# Reading a minibinder against a MarR family regulator, mutation by mutation

The target is a MarR family transcriptional regulator from Actinomycetes.

Target sequence: MSTSDTDGLLAEQLLRLTRRLHRIQKRHLEPIGITPAQSRLLRTLAHYETPPRMADLAQRLEVVPRAVTSLVDALEASGRVRRAPDPTNRRVIRIELTDGGHEALRELRGARRAAAEDILAPLDTAQRTQLGGLLDALFEAPESRPC

Starting minibinder: SYLFDRLPPEDLRALRAYMDEALRIVRDYRRNPGADDDAFEEAVEDIIERAFFFGSSAFIELVDYQIQRSSGFDREAARHLYSMALDVKLWF

The two are predicted to dock like this:
Amino acid sequence: MSTSDTDGLLAEQLLRLTRRLHRIQKRHLEPIGITPAQSRLLRTLAHYETPPRMADLAQRLEVVPRAVTSLVDALEASGRVRRAPDPTNRRVIRIELTDGGHEALRELRGARRAAAEDILAPLDTAQRTQLGGLLDALFEAPESRPC
Amino acid sequence: SYLFDRLPPEDLRALRAYMDEALRIVRDYRRNPGADDDAFEEAVEDIIERAFFFGSSAFIELVDYQIQRSSGFDREAARHLYSMALDVKLWF
Repeated sequence: MSTSDTDGLLAEQLLRLTRRLHRIQKRHLEPIGITPAQSRLLRTLAHYETPPRMADLAQRLEVVPRAVTSLVDALEASGRVRRAPDPTNRRVIRIELTDGGHEALRELRGARRAAAEDILAPLDTAQRTQLGGLLDALFEAPESRPC
Repeated sequence: SYLFDRLPPEDLRALRAYMDEALRIVRDYRRNPGADDDAFEEAVEDIIERAFFFGSSAFIELVDYQIQRSSGFDREAARHLYSMALDVKLWF
């Protein structure tokens, strides 16, 4: 088996692992009642000292503004965020976490830990340490262009 | 202007073909509520990931455009695909 064939098999395994991570994450989010994309929006909001505008979220998440509108609508309907006018410019709408949103963020941290354990469960401590080192090496490399 | 309109014609044709295939699977799933949820999700997510090689924002915009052009059952299927594509893009 050539080095080229081994790299192709490894790349396929990495794509397969990515898909499994998505599904495990989604499974652990189901009891909380939010989707992975909604989870990402909530976690992104938590990093802002001042509530962001819809446009700020669209830029940060690298999605079109309508995608942010869809996510905010869903989270507002479930009581996790709200639209609020900017106190200094009432024409500007900012997105705020509610008490329900803060509660969801606490639950999300637990869900992320549980999902991580599900993925890593087949590996012993030594194997997890080895994997961590390999992942560190991959993240230290210069970023490649997306294909 | 649309991001997907900036693609080379053959790439836009491929992107639309991926959307149409995914929509067929979503519509079939929604008509058969006893279907295997895991198999459904794997099939659609695989297509989304292949479509994302042409640009994740362009694909999501194309699906949103499809939502705007459809109604009833077809619109709900397009909304379902749209939600799945956002989840793939924003999972972490």

The structures and binding effects here are computed rather than measured, so treat them as a model's plausible guesses.

## Step 1: S57N

Does S57N compromise recognition of the target?

Result: No, predicted recognition improves greatly. Ser57, in the binder's third helix, only grazes target Glu62. Asn57 hydrogen-bonds to the backbone of that residue and rests against target Val63 and Val64. The longer side chain and its amide probably reach a target loop that serine could hardly use. This variant becomes the current lead.

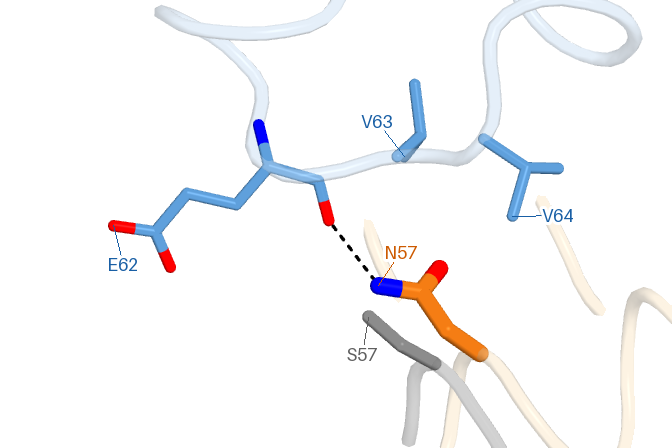
S57N beside target Glu62, Val63 and Val64, with the old side chain in gray, the new one in orange and target residues in blue. The close-ups each come from a single predicted structure, whose polar contacts are dashed; the discussion ignores those that don't recur across predictions.

## Step 2: L86Y

If we swap in L86Y, does the binder hold onto the target any differently?

Result: Yes, it is predicted to lose much of its hold. Leu86, in the binder's fourth helix, nestles against target Ala67 and Leu71. With tyrosine there, the binder cannot be placed on the target with confidence. A bulky ring with a polar tip likely fits poorly on this nonpolar patch. Leu86 stays.

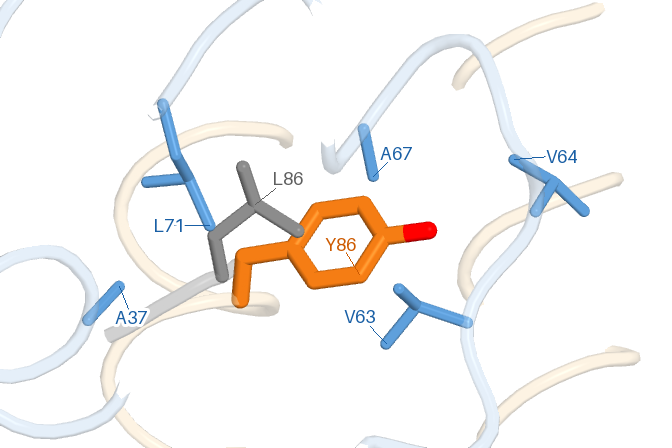
L86Y with target Ala37, Val63, Val64, Ala67 and Leu71.

## Step 3: N57D/W91Y

Does N57D/W91Y make a better binder, a worse binder, or an equivalent one?

Result: A worse binder, by prediction. Binder Asp57 still touches target Val64 but gives up Val63 and the hydrogen bond to the Glu62 backbone. In the binder's tail, Trp91 spans target Thr18, Leu21 and His22, whereas Tyr91 reaches only His22. Binder Phe92 also loses its backbone hydrogen bond to target Arg43.

Aspartate lacks asparagine's hydrogen-bond donor, and tyrosine covers less surface than tryptophan, so either mutation could be responsible. Neither is kept.

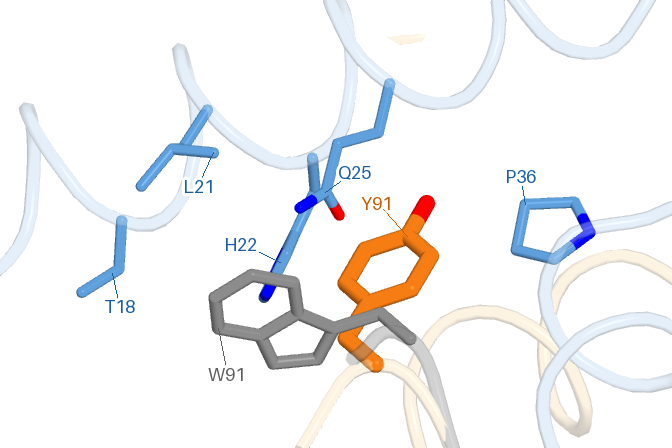
W91Y with target Thr18, Leu21, His22, Gln25 and Pro36.

## Step 4: D37R

Is binding gained or reduced with D37R?

Result: Neither; predicted binding is about the same. Asp37, in the binder's second helix, has no lasting contact with the target. Arg37 forms a salt bridge with target Glu30 and lies along target Arg27, which also pairs up with binder Glu41. Bringing the positive arginines together may offset these gains. The current lead is unchanged.

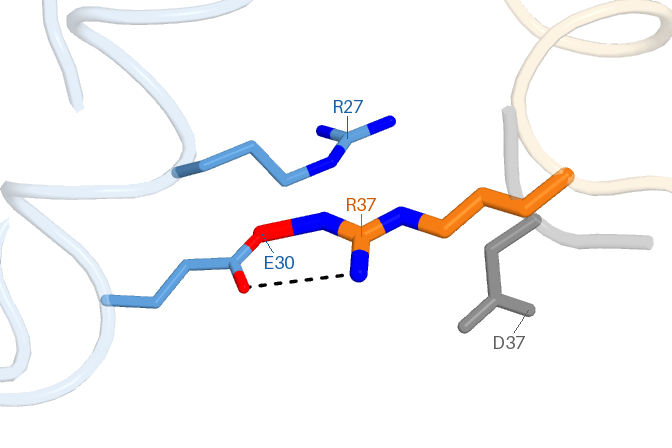
D37R beside target Arg27 and Glu30.

## Step 5: L90E

Does L90E compromise recognition of the target?

Result: Yes, modelled recognition is severely compromised. Leu90, in the binder's fourth helix, sits among target Ala37, Arg40, Leu61 and Val63. The glutamate variant yields no reliable bound arrangement. Burying a charge in these mostly nonpolar surroundings probably costs more than the nearby arginine could repay. Leu90 stays.

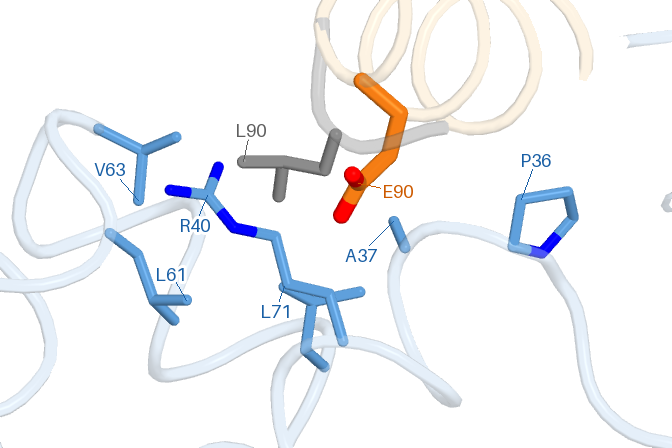
L90E among target residues including Ala37, Arg40, Leu61 and Val63.

## Step 6: E41Y

With E41Y swapped in, does the binder hold on any differently?

Result: Yes, its predicted hold weakens. Glu41, in the binder's second helix, makes a salt bridge with target Lys26, which Tyr41 merely brushes. A neutral ring seems a poor substitute for a negative charge opposite this basic stretch of target helix. The mutation is dropped.

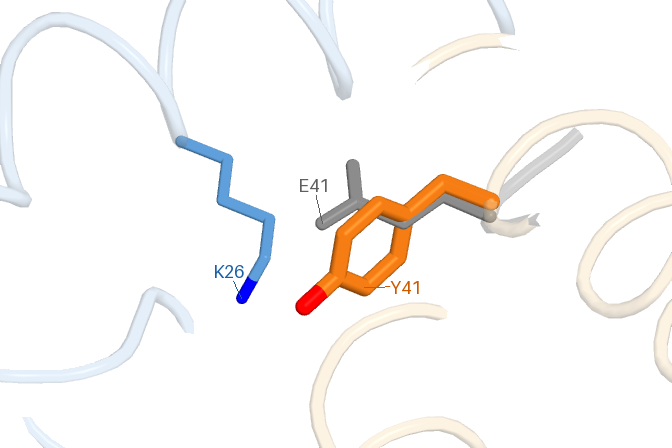
E41Y beside target Lys26.

## Step 7: D87Y

How does D87Y rate: better binder, worse binder, or equivalent?

Result: A far worse binder in the prediction. Asp87, in the binder's fourth helix, tucks against target Pro36 and hydrogen-bonds to the backbone of target Ala37. Aspartate suits the exposed backbone NH groups at the start of a helix, and tyrosine is probably too large to take its place. No trustworthy complex emerges for the variant, and Asp87 stays.

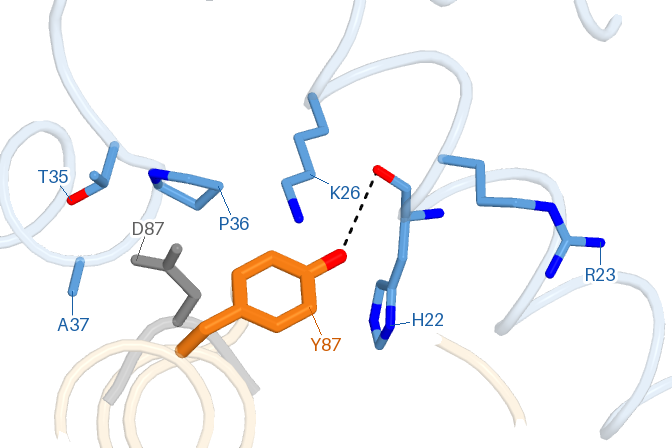
D87Y with target residues including Lys26, Thr35, Pro36 and Ala37.

## Step 8: L90D

Is binding gained or reduced with L90D?

Result: Sharply reduced, according to the model. Where binder Leu90 fits among target Ala37, Arg40, Leu61 and Val63, aspartate leaves the binder's placement uncertain. Both acidic side chains fare alike despite their different lengths, which suggests that this pocket disfavors a buried negative charge. The current lead keeps its leucine.

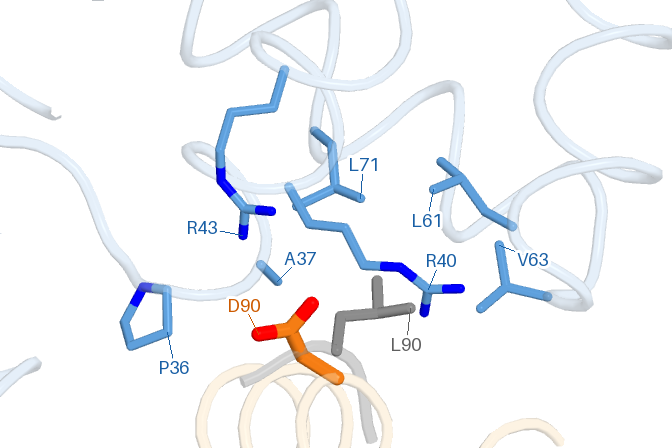
L90D among target residues including Ala37, Arg40, Arg43, Leu61 and Val63.

## Step 9: F92Q

Does F92Q compromise recognition of the target?

Result: No, recognition is predicted to improve. At the binder's C-terminus, Phe92 and Gln92 make the same backbone hydrogen bond to target Arg43, so the contacts do not explain the gain. A polar side chain may simply be more comfortable near the target's arginines. F92Q joins S57N in the current lead.

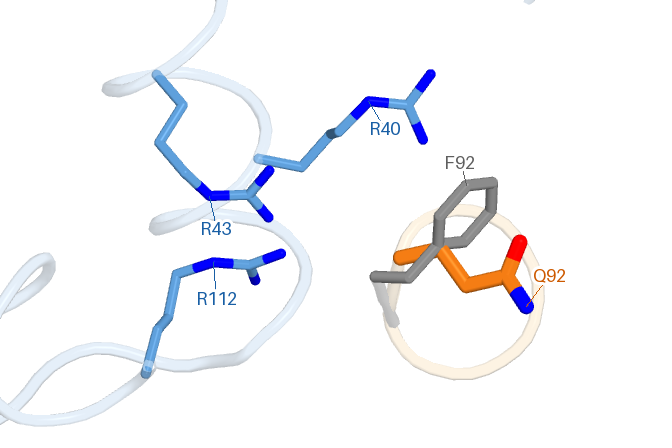
F92Q with target Arg40, Arg43 and Arg112.

## Step 10: D37R

If we swap D37R into the lead that now carries Gln92, does the binder hold on any differently?

Result: Yes, it is expected to hold on better. Binder Arg37 again replaces an idle aspartate, bridging to target Glu30 and leaning on the like-charged target Arg27. Binder Glu41 again picks up Arg27, and this time both it and binder Glu45 also gain salt bridges to target Arg23.

The arginine's own contacts match those in step 4, so they leave the different outcome unexplained. A mutation's value can depend on its background. D37R is carried forward.

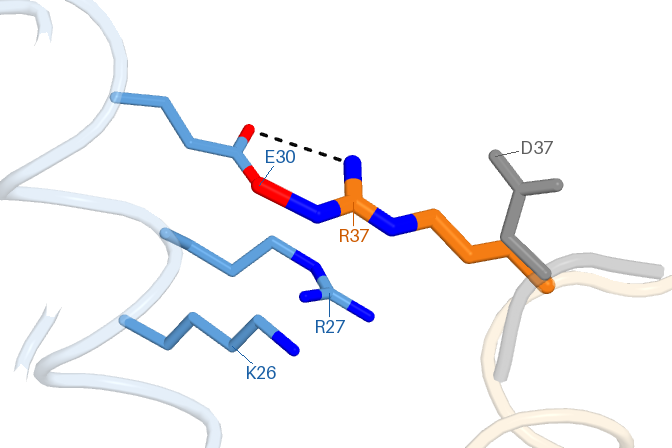
D37R with target Lys26, Arg27 and Glu30.

## Step 11: E45H

Is the E45H variant a better binder, a worse binder, or equivalent?

Result: Roughly equivalent, as modelled. Glu45, in the binder's second helix, hydrogen-bonds to target His22 and forms a salt bridge with target Arg23. His45 instead rests against target Arg19 and His22, and binder Glu41 loses its own bridge to Arg23. The new packing may compensate, or those bridges may be worth little. The current lead stands.

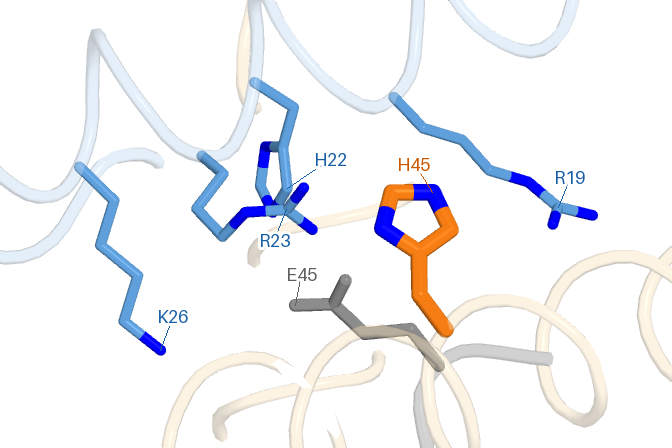
E45H with target Arg19, His22, Arg23 and Lys26.

## Step 12: E45N

Is binding gained or reduced with E45N?

Result: Neither; computed binding is essentially unchanged. Binder Asn45 only skims target His22, giving up glutamate's hydrogen bond there and its salt bridge to target Arg23. Binder Glu41 also lets go of Arg23, while binder Asp38 settles against it and binder Asp87 pairs with target Lys26. This charged surface appears able to trade partners cheaply. E45N is not kept.

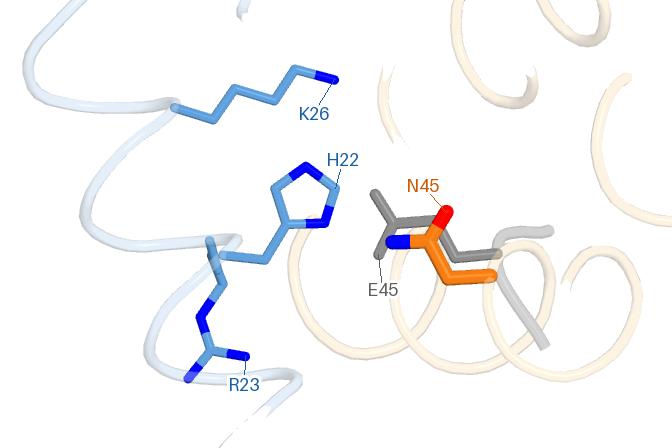
E45N with target His22, Arg23 and Lys26.

## Step 13: E41Y

Does E41Y compromise recognition now that the binder carries Arg37?

Result: Yes, predicted recognition is compromised. In the current lead, binder Glu41 forms salt bridges with target Arg23, Lys26 and Arg27. Tyr41 only lies against Lys26, and binder Arg37 and Asp38 both lose touch with target Arg27. Together with step 6, this suggests that the basic cluster prefers an acid here. Glu41 stays.

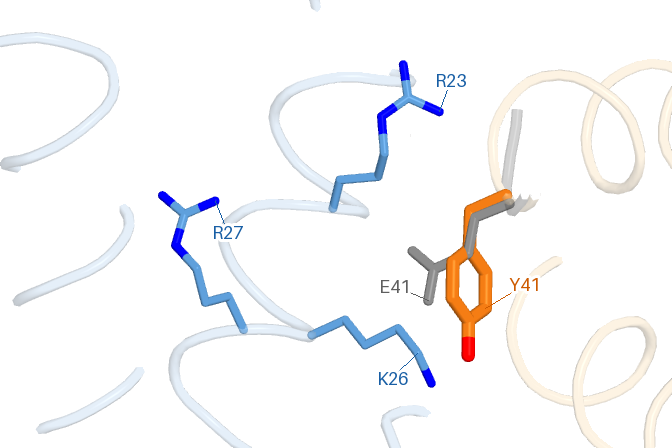
E41Y with target Arg23, Lys26 and Arg27.

## Step 14: N57M/Q68D

If we swap in N57M/Q68D, does the binder's hold change?

Result: Yes, the modelled hold loosens. Binder Met57 touches target Glu62 and Val63 but lacks asparagine's hydrogen bonds to the backbone of target Glu62 and Val64. Further along the binder's third helix, Asp68 turns a glancing contact with target Arg66 into a salt bridge. Binder Glu49 and Lys89 add packing against target Arg19 and Glu62, respectively.

The lost hydrogen bonds plausibly outweigh these additions, though neither mutation is tested alone. Both are dropped.

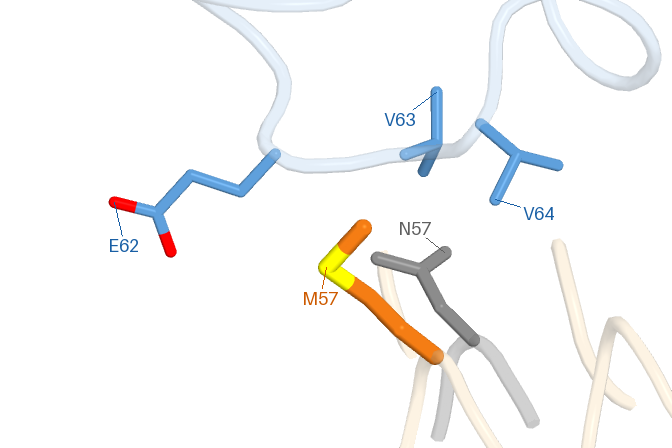
N57M with target Glu62, Val63 and Val64.

## Step 15: E45A/L90V

How does E45A/L90V rate: better binder, worse binder, or equivalent?

Result: A much worse binder, by prediction. Binder Ala45 loses glutamate's links to target His22 and Arg23. Binder Val90 still meets target Ala37 and Arg40, with a backbone hydrogen bond to the latter, but falls short of target Leu61 and Val63. Hydrogen bonds from binder Asn57 to target Val64 and from binder Gln92 to target Arg43 disappear, although binder Lys89 gains packing with target Glu62 and binder Trp91 a hydrogen bond to target Gln25.

Since binder position 45 tolerates other substitutions, an underfilled pocket around the valine is the likelier cause, but the pair cannot prove it. Neither mutation is kept.

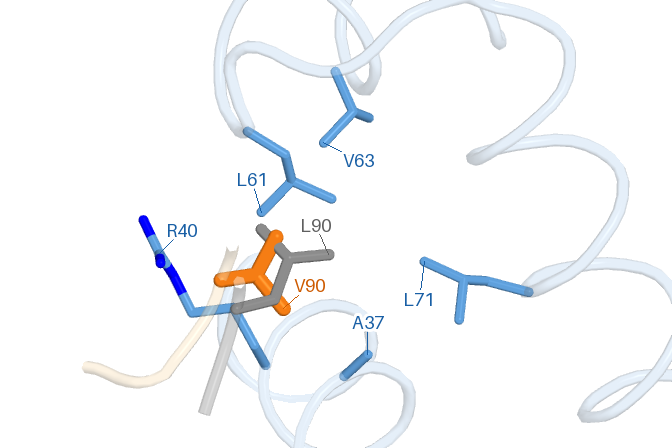
L90V with target Ala37, Arg40, Leu61, Val63 and Leu71.

## Step 16: K89R

Is binding gained or reduced with K89R?

Result: Neither; expected binding stays about level. Lys89, in the binder's fourth helix, hydrogen-bonds to the backbone of target Glu62 and lies against target Val63. Arg89 does the same and also bonds to the backbone of target Leu61. Elsewhere, binder Glu41 loses its bridge to target Arg23, and binder Glu45 its hydrogen bond to target His22. Either long, positive side chain seems to serve, and the current lead retains lysine.

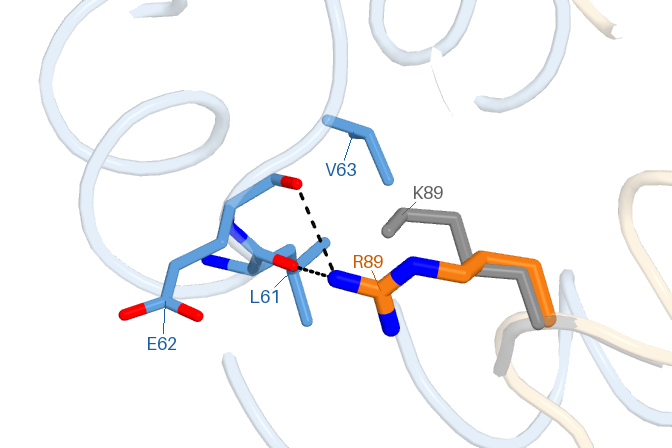
K89R with target Leu61, Glu62 and Val63.

## Step 17: E45D/D64I

Does E45D/D64I compromise recognition of the target?

Result: No, computed recognition improves. The shorter binder Asp45 hardly reaches target His22 and has no bridge to target Arg23. In the binder's third helix, Ile64 stays against target Arg66 without the salt bridge that Asp64 makes. Binder Tyr82 now touches and hydrogen-bonds to target Ser70, binder Glu49 meets target Arg19, and binder Leu90 slips away from target Val63.

Isoleucine may suit the nonpolar stem of the arginine, or the binder may settle a little differently overall. The credit cannot be divided, and both mutations enter the current lead.

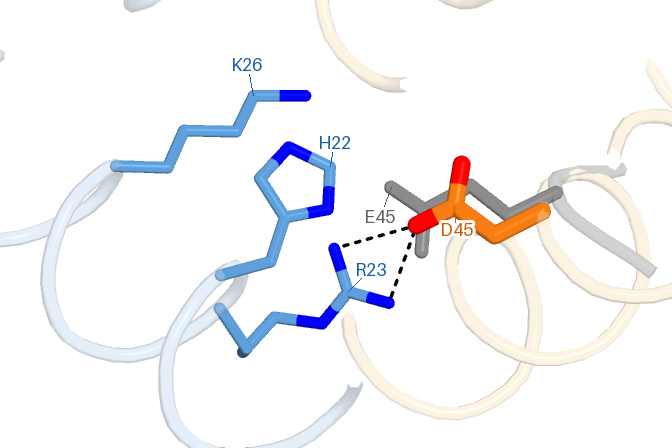
E45D with target His22, Arg23 and Lys26.

## Step 18: E61L

With E61L swapped in, does the binder hold on any differently?

Result: Yes, its predicted hold drops steeply. Glu61, in the binder's third helix, rests against target Val64. Leucine might look like a natural partner for valine, yet the variant has no dependable position on the target. That modest contact does not explain so large a loss. Glu61 stays.

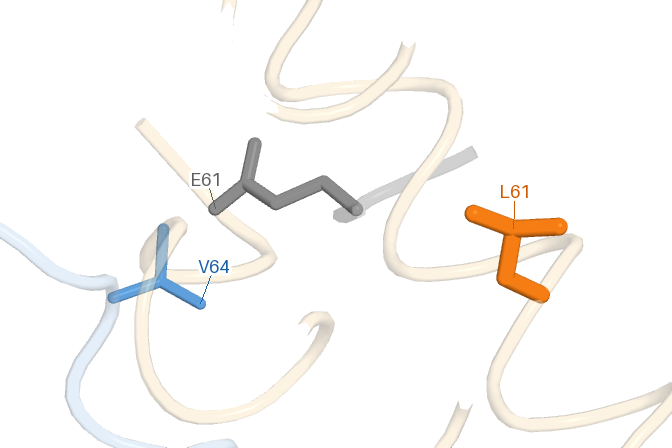
E61L laid onto the earlier design's pose, beside target Val64.

## Step 19: E61W

Does E61W make a better binder, a worse binder, or an equivalent one?

Result: A far worse binder, as modelled. Tryptophan in place of binder Glu61, next to target Val64, also leaves the complex uncertain. Hydrophobic side chains of quite different sizes fare alike, so glutamate's charge or polarity may matter in a way its contacts do not reveal. The mutation is dropped.

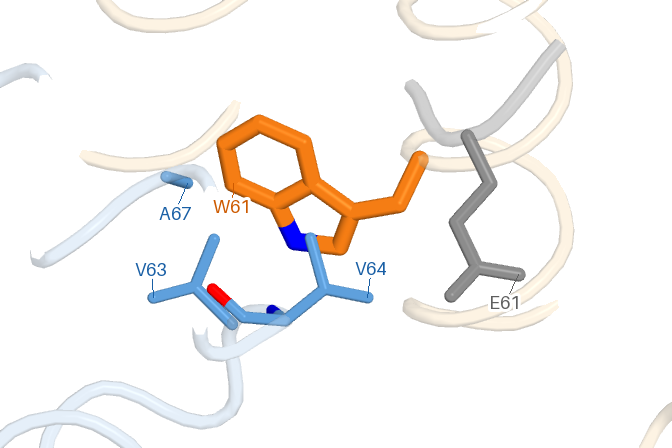
E61W laid onto the earlier design's pose, with target Val63, Val64 and Ala67.

## The resulting design: D37R/E45D/S57N/D64I/F92Q

The lead from step 17 ranks highest in the series, and it is predicted to bind far better than the starting design, with a confidently modelled interface.

Final sequence: SYLFDRLPPEDLRALRAYMDEALRIVRDYRRNPGADRDAFEEAVDDIIERAFFFGSNAFIELVIYQIQRSSGFDREAARHLYSMALDVKLWQ

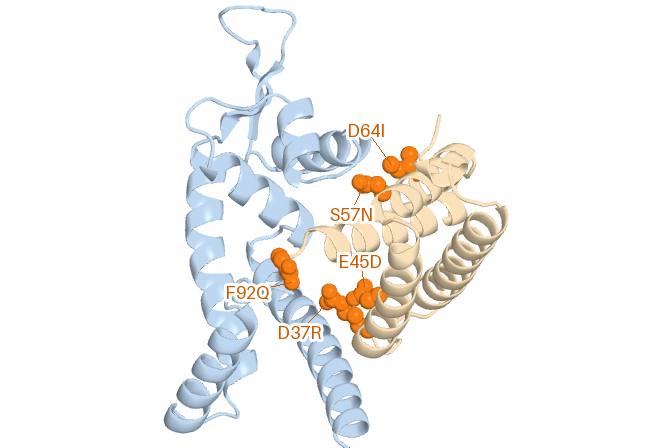
The whole final complex, with the target in pale blue, the binder in pale orange and the side chains that differ from the start as orange spheres.

## What this target wants from a binder

The predictions favor a closely fitted fourth helix on the binder. Leu86 covers target Ala67 and Leu71, Leu90 fills the space among target Ala37, Arg40 and Leu61, and Asp87 meets the target backbone at Ala37. Tyrosine at binder position 86 or 87 and acids at 90 are strongly disfavored, and valine at 90 is suspect. Binder position 89 accepts lysine or arginine.

On the binder's third helix, they favor Asn57, whose amide bonds to the backbone of the target loop from Glu62 to Val64, and they favor Glu61 over hydrophobic replacements. In the binder's tail, the best design keeps the broad ring of Trp91 across target Thr18, Leu21 and His22, followed by a polar Gln92.

Facing the target's basic helix, the predictions favor a largely acidic second helix on the binder, with glutamate rather than tyrosine at 41 to pair with target Lys26 and Arg27. Binder Arg37 reaches target Glu30 and helps in one of the two backgrounds tried. Binder position 45 is permissive, and its aspartate is favored in combination with Ile64. That pair improves predicted binding while giving up salt bridges, so avoid judging a design by its charge pairs alone. Here, snug nonpolar packing and hydrogen bonds to the target's backbone look like the features to protect first.